User: The target is the bacterial toxin HicA. Where does this nanobody sit on it?

Target sequence: MTSFKPKEVVKILRKLGFTEKRQKGSHLIMYNPNSNITIPVPMHSKDLKKGLLKGIIKDAESTEKEFLKLK

Starting nanobody: DVQLVESGGGLVQPGGSLRLSCAYSGSITRKAIIDWYRQAPGKERELVAGILFYPKYGADSTNYADSVKGRFTISRDSAKNTVYLQMNSLKPEDTAVYYCNADVFRGGPIDDYWGQGTQVTVSS

The two are predicted to dock like this:
Amino acid sequence: MTSFKPKEVVKILRKLGFTEKRQKGSHLIMYNPNSNITIPVPMHSKDLKKGLLKGIIKDAESTEKEFLKLK
Amino acid sequence: DVQLVESGGGLVQPGGSLRLSCAYSGSITRKAIIDWYRQAPGKERELVAGILFYPKYGADSTNYADSVKGRFTISRDSAKNTVYLQMNSLKPEDTAVYYCNADVFRGGPIDDYWGQGTQVTVSS
């Protein structure tokens, strides 16, 4: 599985319709008004851990293949 | 609703250790952020450590304030619905009321919860 940086994940989520709703501590809260889904992105890490990235991809209703395409 | 109860505070000498517990009631089945904050008298509340977790995927992401890195460790025991803050090499400047805060993600809305706090005093 390819690693992703927090800022790359935020950019991908924007392409998928998410916007930045607020910052909470070291996490950026992303929100998609069309799906009403909220995703916290840990901005403090250099690369997101594989399991956390998997959870984010699933919550975004996407795939690893789509995330790679949009990188 | 989720309720948070902090415990484990007390009086300790410099160089000592304490382990704080944040027990949460209720089910966290999706994802949550649990943070430890502290507030000393006359100072603003500050983030100490945090953990983002997805129970379904067993994935945790931890973060620490620079002032506590290498001394404090945040961890989670999902079987006990508890987040711990292990505090080692304690200093007088660590004296504060420590608060547990949780953001619980239930699909759309984010529910925000705070504990009542536990006092930590580091003094000779």

Model: The site spans target strands carrying Arg22, Lys24, His27, Ile29, Thr38 and Pro40, a loop around His44, and a helical stretch from Gly51 to Asp59. The binder's CDR2 covers the helix, while CDR3 lies against the strands. Structures here are modeled, and each verdict on binding is computed from them, not measured. Numbering runs sequentially along each chain, with no antibody scheme.

User: What happens with binder Tyr54 to Ala?

Model: Tyr54, in CDR2, rests against target Leu52 and Gly55 and hydrogen-bonds to target Asp59. The substitution is predicted to be deleterious. Alanine makes no lasting contact, probably because it is too short to reach the helix. The starting design remains the current lead.

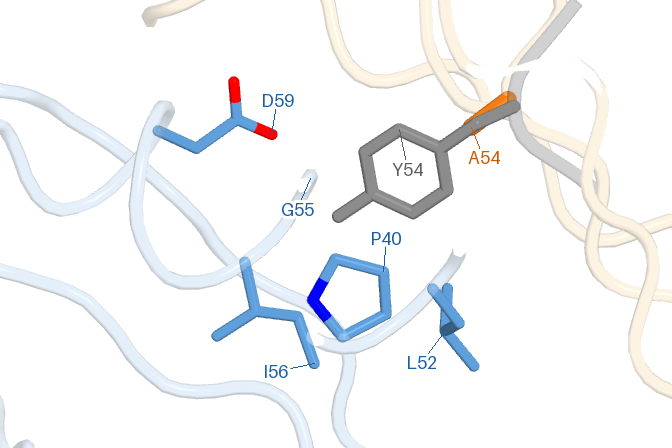
Binder Tyr54 to Ala, with the old side chain gray, the new one orange, and target residues including Leu52, Gly55 and Asp59 blue. These views use one predicted model apiece and draw its polar contacts as dashes; the description keeps to bonds found in a majority of the models.

User: What about Asp103 to Asn together with Pro109 to Gly?

Model: In CDR3, Asp103 forms salt bridges with target Arg22 and Lys24, while Pro109 has no stable contact. Computed binding goes up, and this variant becomes the current lead. Asn103 hydrogen-bonds to target Lys24, Gly109 grazes target Thr38, and the backbones of binder Gly107 and Gly108 gain hydrogen bonds to target Thr38 and Lys21, respectively. The loop may settle better, though neither substitution can be credited alone.

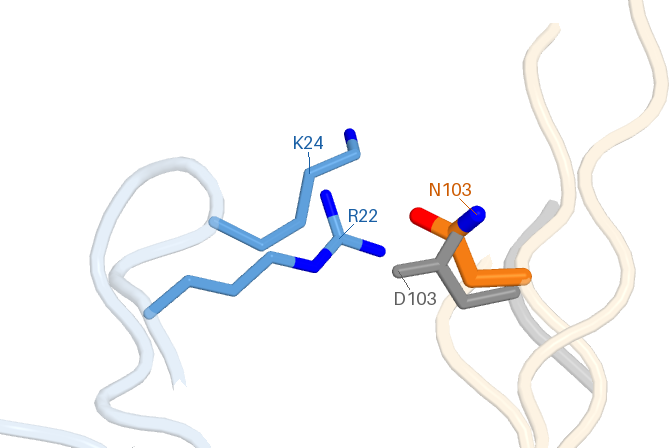
Asp103 to Asn beside target Arg22 and Lys24.

User: And Tyr57 to Phe?

Model: This CDR2 ring lies against target Gly55 and Lys58. The change is predicted to be neutral and is not kept. Phenylalanine touches the same residues, suggesting that the hydroxyl adds little.

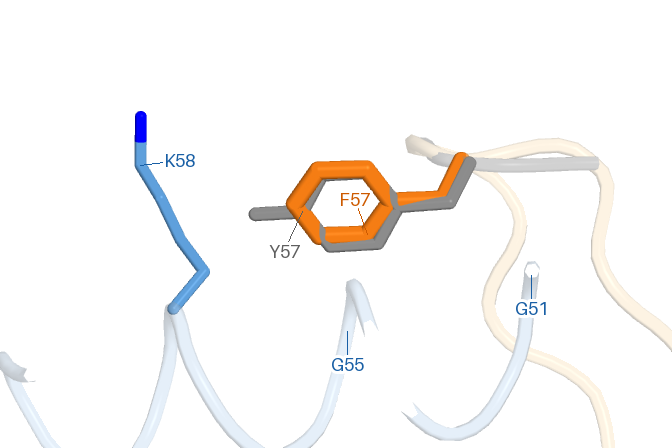
Tyr57 to Phe with target Gly51, Gly55 and Lys58.

User: How does Tyr54 to Leu fare?

Model: In the current lead, Tyr54 contacts target Leu52, Gly55 and Asp59, hydrogen-bonding to the last. The variant is predicted to bind worse. Leucine retains only target Leu52, and although binder Tyr57 picks up a bond to target Asp59, hydrophobic bulk alone seems a poor replacement for tyrosine.

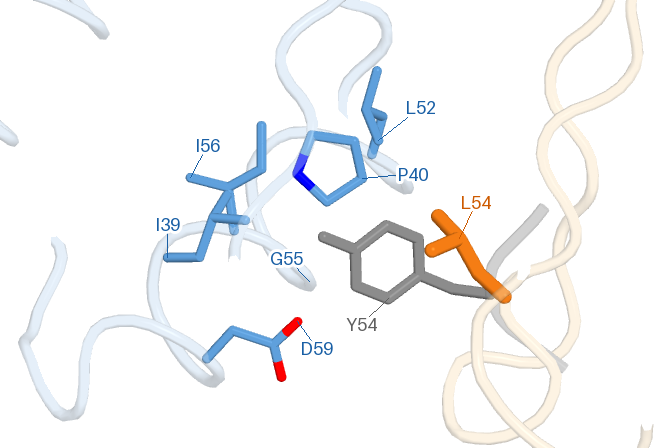
Tyr54 to Leu near target Leu52, Gly55 and Asp59.

User: What about Tyr54 to His?

Model: This replaces the same helix packing and hydrogen bond to target Asp59. The result is a large predicted loss. Histidine only brushes that aspartate. Though aromatic and able to hydrogen-bond, it probably lacks the reach and nonpolar surface of tyrosine.

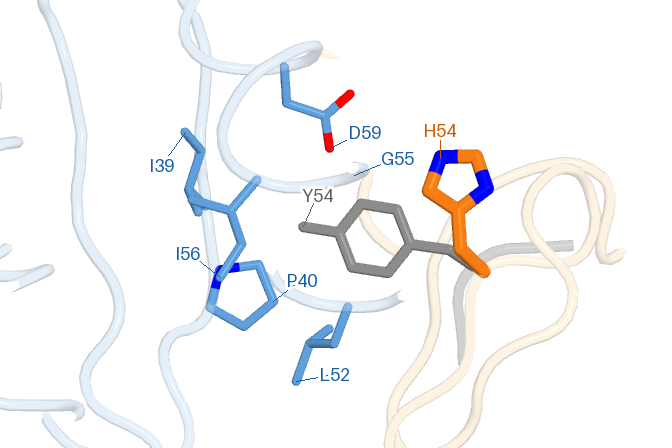
Tyr54 to His with target Leu52, Gly55 and Asp59.

User: What does Ile33 to Asn do?

Model: Ile33, in CDR1, leans on target His27. Computed binding goes down. Asparagine still touches the histidine, but hydrogen bonds from binder Tyr54 to target Asp59 and from binder Asn103 to target Lys24 disappear. A polar group here may unsettle how the binder sits.

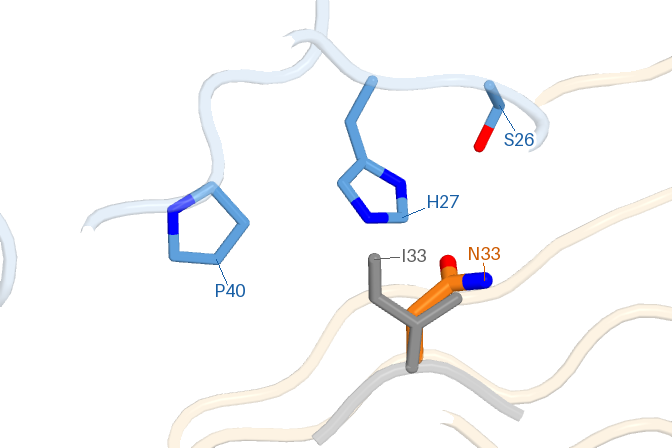
Ile33 to Asn near target Ser26, His27 and Pro40.

User: And Pro55 to Ile?

Model: Pro55, in CDR2, has no persistent contact with the target. The substitution is predicted to be beneficial and joins the current lead. Isoleucine has none either, but binder Tyr54 now reaches target Ile56, binder Tyr57 meets target Gly51, and binder Arg30 forms a salt bridge with target Asp59. The effect looks indirect, perhaps through a backbone freed from proline's constraint.

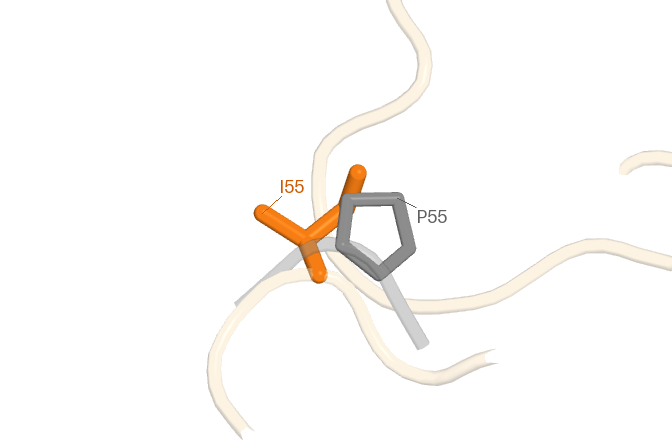
Pro55 to Ile, with no target residue close enough to draw.

User: What about Ile34 to Val?

Model: This CDR1 residue does not engage the target. Computed binding stays about level, so Ile34 remains. Valine also makes no steady contact, and the loss of packing between binder Tyr54 and target Ile56 appears tolerable.

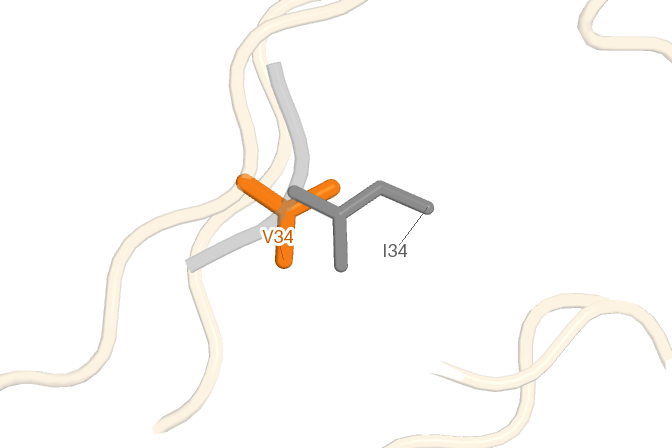
Ile34 to Val, with no target residue in drawing range.

User: How about Lys31 to Ala?

Model: Lys31, in CDR1, hydrogen-bonds to the backbone of target Thr38, touches target Pro40 and pairs with target Asp59. Replacing it brings a predicted gain, making this variant the current lead. Alanine has no stable contact, but binder Arg30 takes over the backbone bond and settles against the aspartate. The neighboring positive side chains may have been competing for one spot.

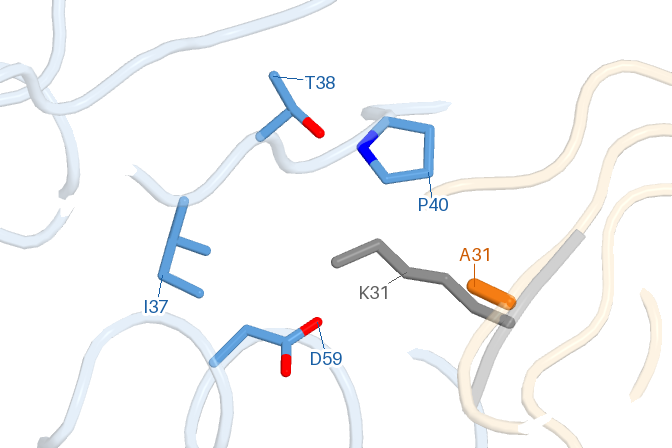
Lys31 to Ala beside target Thr38, Pro40 and Asp59.

User: What happens with Asp35 to Glu plus Tyr54 to Ser?

Model: Asp35, in CDR1, forms a salt bridge with target Lys24, and Tyr54 covers target Leu52, Gly55, Ile56 and Asp59. The pair is predicted to be deleterious. Glutamate preserves the bridge, whereas serine scarcely reaches target Leu52. Losing the ring is a plausible cause given the earlier Tyr54 variants, but the glutamate's effect is not separated.

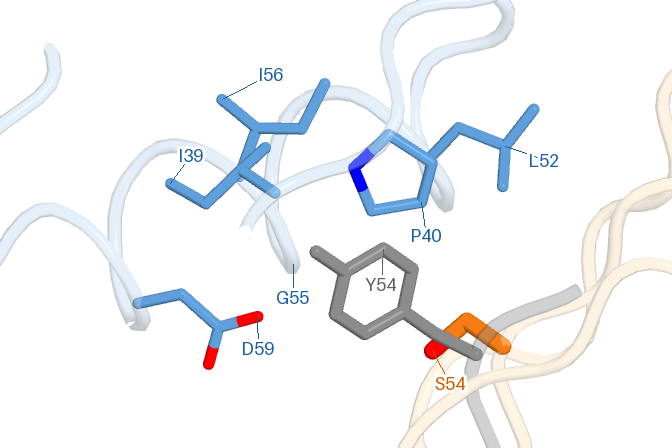
Tyr54 to Ser with target Leu52, Gly55, Ile56 and Asp59.

User: What does Tyr57 to Phe do in the current lead?

Model: Tyr57 now rests on target Gly51, Lys54 and Gly55. Predicted binding is essentially unchanged, and tyrosine stays. Phenylalanine keeps those contacts and adds target Lys58, again suggesting that the ring does the work.

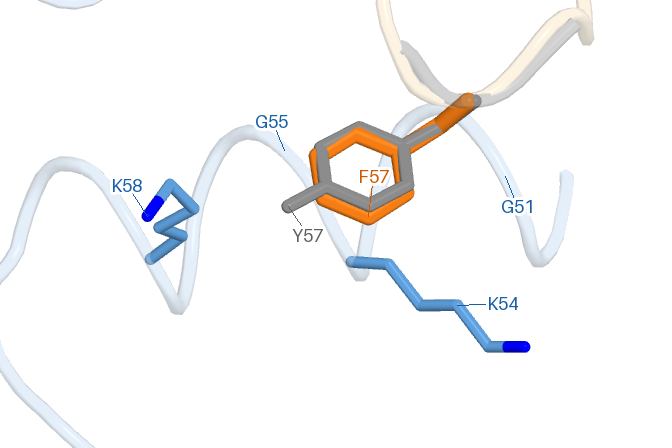
Tyr57 to Phe near target Gly51, Lys54, Gly55 and Lys58.

User: And Ile33 to Thr?

Model: Ile33 still sits against target His27. This variant is predicted to bind worse. Threonine keeps that contact, but binder Asp35 loses its bridge to target Lys24, and framework Ser61 and Thr62 lose hydrogen bonds to target His44. As with asparagine, a more polar residue seems to disturb contacts elsewhere.

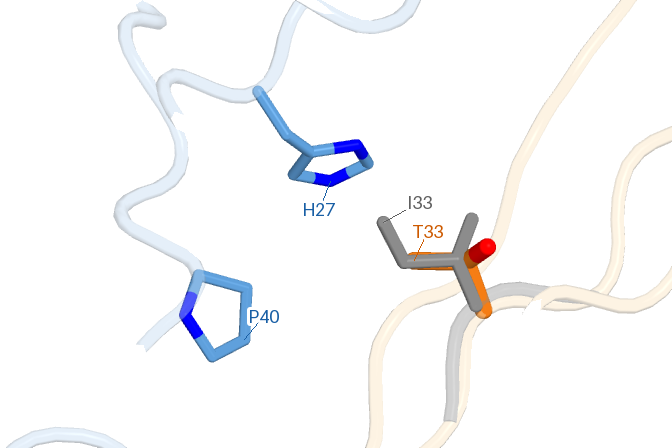
Ile33 to Thr beside target His27 and Pro40.

User: What about Arg30 to Tyr with Ile110 to Leu?

Model: Arg30, in CDR1, hydrogen-bonds to target Thr38 and forms a salt bridge with target Asp59. Ile110, in CDR3, touches target Ile29. Computed binding goes down sharply. Tyr30 hydrogen-bonds to the aspartate but gives up the charge pairing and the threonine bonds, while Leu110 only skims target Arg22 and Ile29. Losing arginine's network may matter, though this variant cannot apportion the blame.

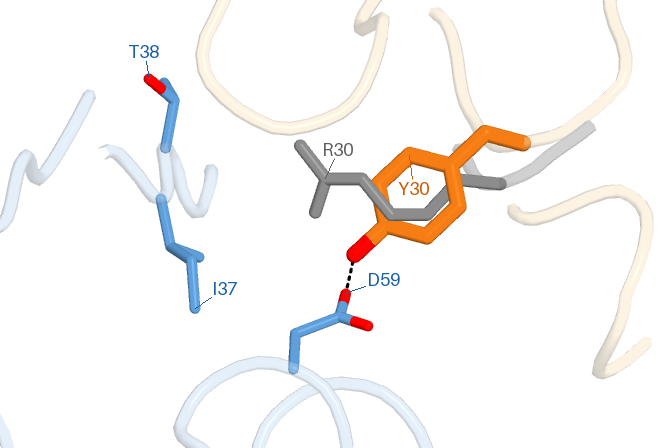
Arg30 to Tyr with target Ile37, Thr38 and Asp59.

User: How does Phe105 to Tyr fare?

Model: Phe105, in CDR3, lies across target Ile29, Thr38 and Pro40. Adding the hydroxyl gives a predicted loss. The ring no longer packs against target Thr38, and binder Asn103 shifts its hydrogen bond from target Lys24 to target Arg22. This largely nonpolar patch probably accommodates a hydroxyl poorly.

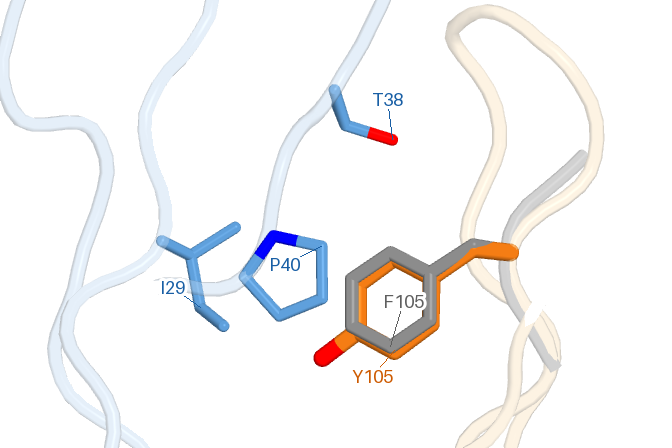
Phe105 to Tyr near target Ile29, Thr38 and Pro40.

User: And Gly108 to Arg?

Model: Gly108, in CDR3, bonds backbone to backbone with target Asn36. The substitution is predicted to be deleterious. Arginine touches that asparagine and bonds to the backbone of target Ser35, but the original backbone pairing goes, as does a bond from binder Gly107 to target Thr38. Glycine may permit a loop shape that arginine disfavors.

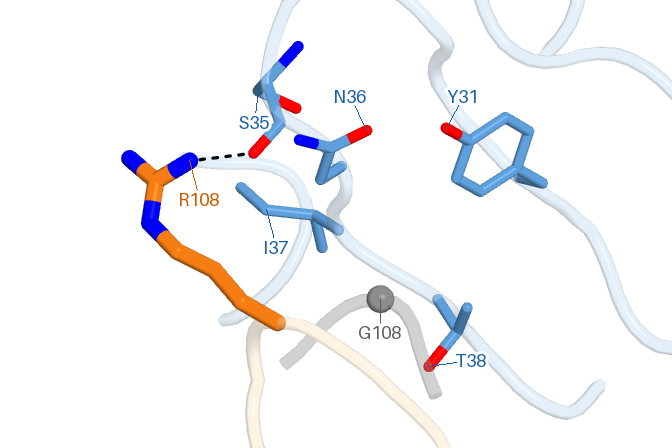
Gly108 to Arg beside target Ser35, Asn36 and Thr38.

User: What about Ile110 to Leu alone?

Model: Ile110 contacts target Ile29. The swap is predicted to be neutral and is not carried forward. Leucine packs against target Ile29 and Thr38, so either hydrophobic side chain seems to serve. That points to Arg30 to Tyr as the main source of the earlier pair's large predicted loss.

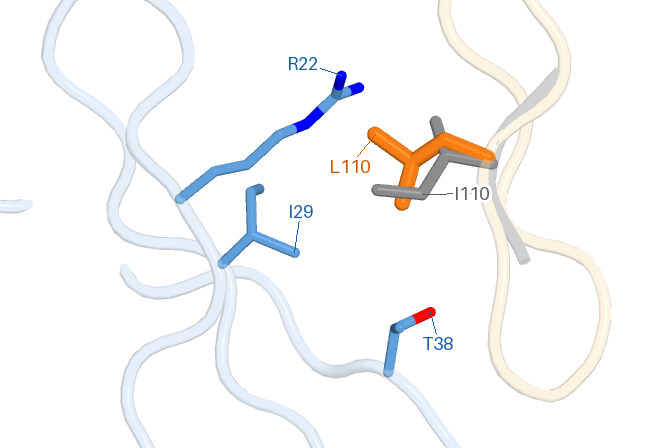
Ile110 to Leu with target Arg22, Ile29 and Thr38.

User: What does Ala59 to Phe do?

Model: Binder Ala59, in CDR2, sits against target Lys49. Computed binding drops. Phenylalanine makes only glancing contact with target Lys49, Gly51 and Leu52, and the backbone of binder Asp60 loses its hydrogen bond to that lysine. The ring is probably too bulky for this close approach.

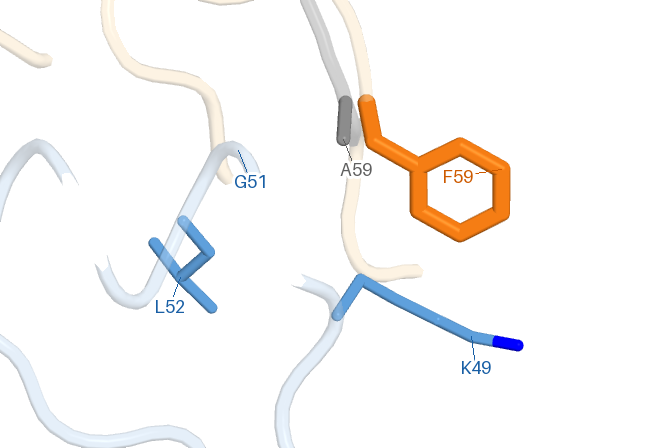
Ala59 to Phe near target Lys49, Gly51 and Leu52.

User: What about the reversion, Asn103 to Asp?

Model: Asn103 touches and hydrogen-bonds to target Lys24. There is no clear predicted change, so asparagine stays. Aspartate restores salt bridges with target Arg22 and Lys24, whose value may be offset by the cost of shedding water. This hints that Pro109 to Gly drove the earlier predicted gain, although the background has since changed.

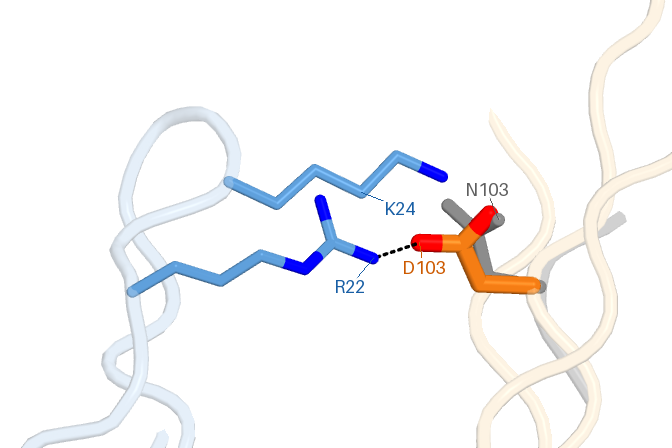
Asn103 to Asp beside target Arg22 and Lys24.

User: And Ile34 to Met with Gly109 to Arg?

Model: Ile34 has no lasting target contact, and Gly109 just grazes target Thr38. Together the substitutions are predicted to be neutral, and neither is kept. Met34 stays out of the interface, Arg109 grazes the same threonine, and binder Asn103 loses its bond to target Lys24. Both positions seem tolerant, so avoiding proline at 109 may matter more than having glycine.

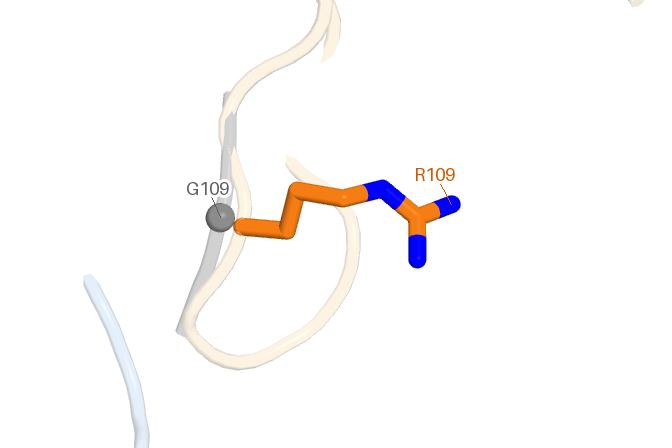
Gly109 to Arg, with no target residue near enough to show.

User: Which design is best overall?

Model: It is the one combining Lys31 to Ala, Pro55 to Ile, Asp103 to Asn and Pro109 to Gly. It is predicted to bind far better than the start, with a confidently modeled interface.

Final sequence: DVQLVESGGGLVQPGGSLRLSCAYSGSITRAAIIDWYRQAPGKERELVAGILFYIKYGADSTNYADSVKGRFTISRDSAKNTVYLQMNSLKPEDTAVYYCNANVFRGGGIDDYWGQGTQVTVSS

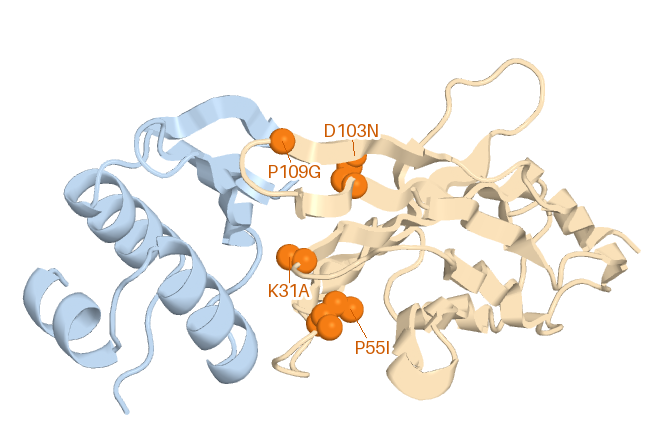
The final complex, with the target pale blue, the binder pale orange, and side chains that differ from the start as orange spheres.

User: What does this target want from a binder?

Model: Along the target helix, the predictions favor tyrosine at binder position 54 and arginine at 30, both engaging target Asp59, with either tyrosine or phenylalanine at 57. Over the strands, they favor binder Ile33 on target His27, binder Phe105 on target Ile29, Thr38 and Pro40, and isoleucine or leucine at 110. Binder Gly107 and Gly108 supply backbone pairing. Binder Asp35, Asn101 and either asparagine or aspartate at 103 meet target Lys24.

The predicted gains seem to come from helping neighbors make contact, so the models favor a small residue at binder position 31 and no proline at 55 or, probably, 109. They disfavor smaller replacements for binder Tyr54, polar residues at 33, tyrosine at 30 or 105, and bulky side chains at 59 or 108.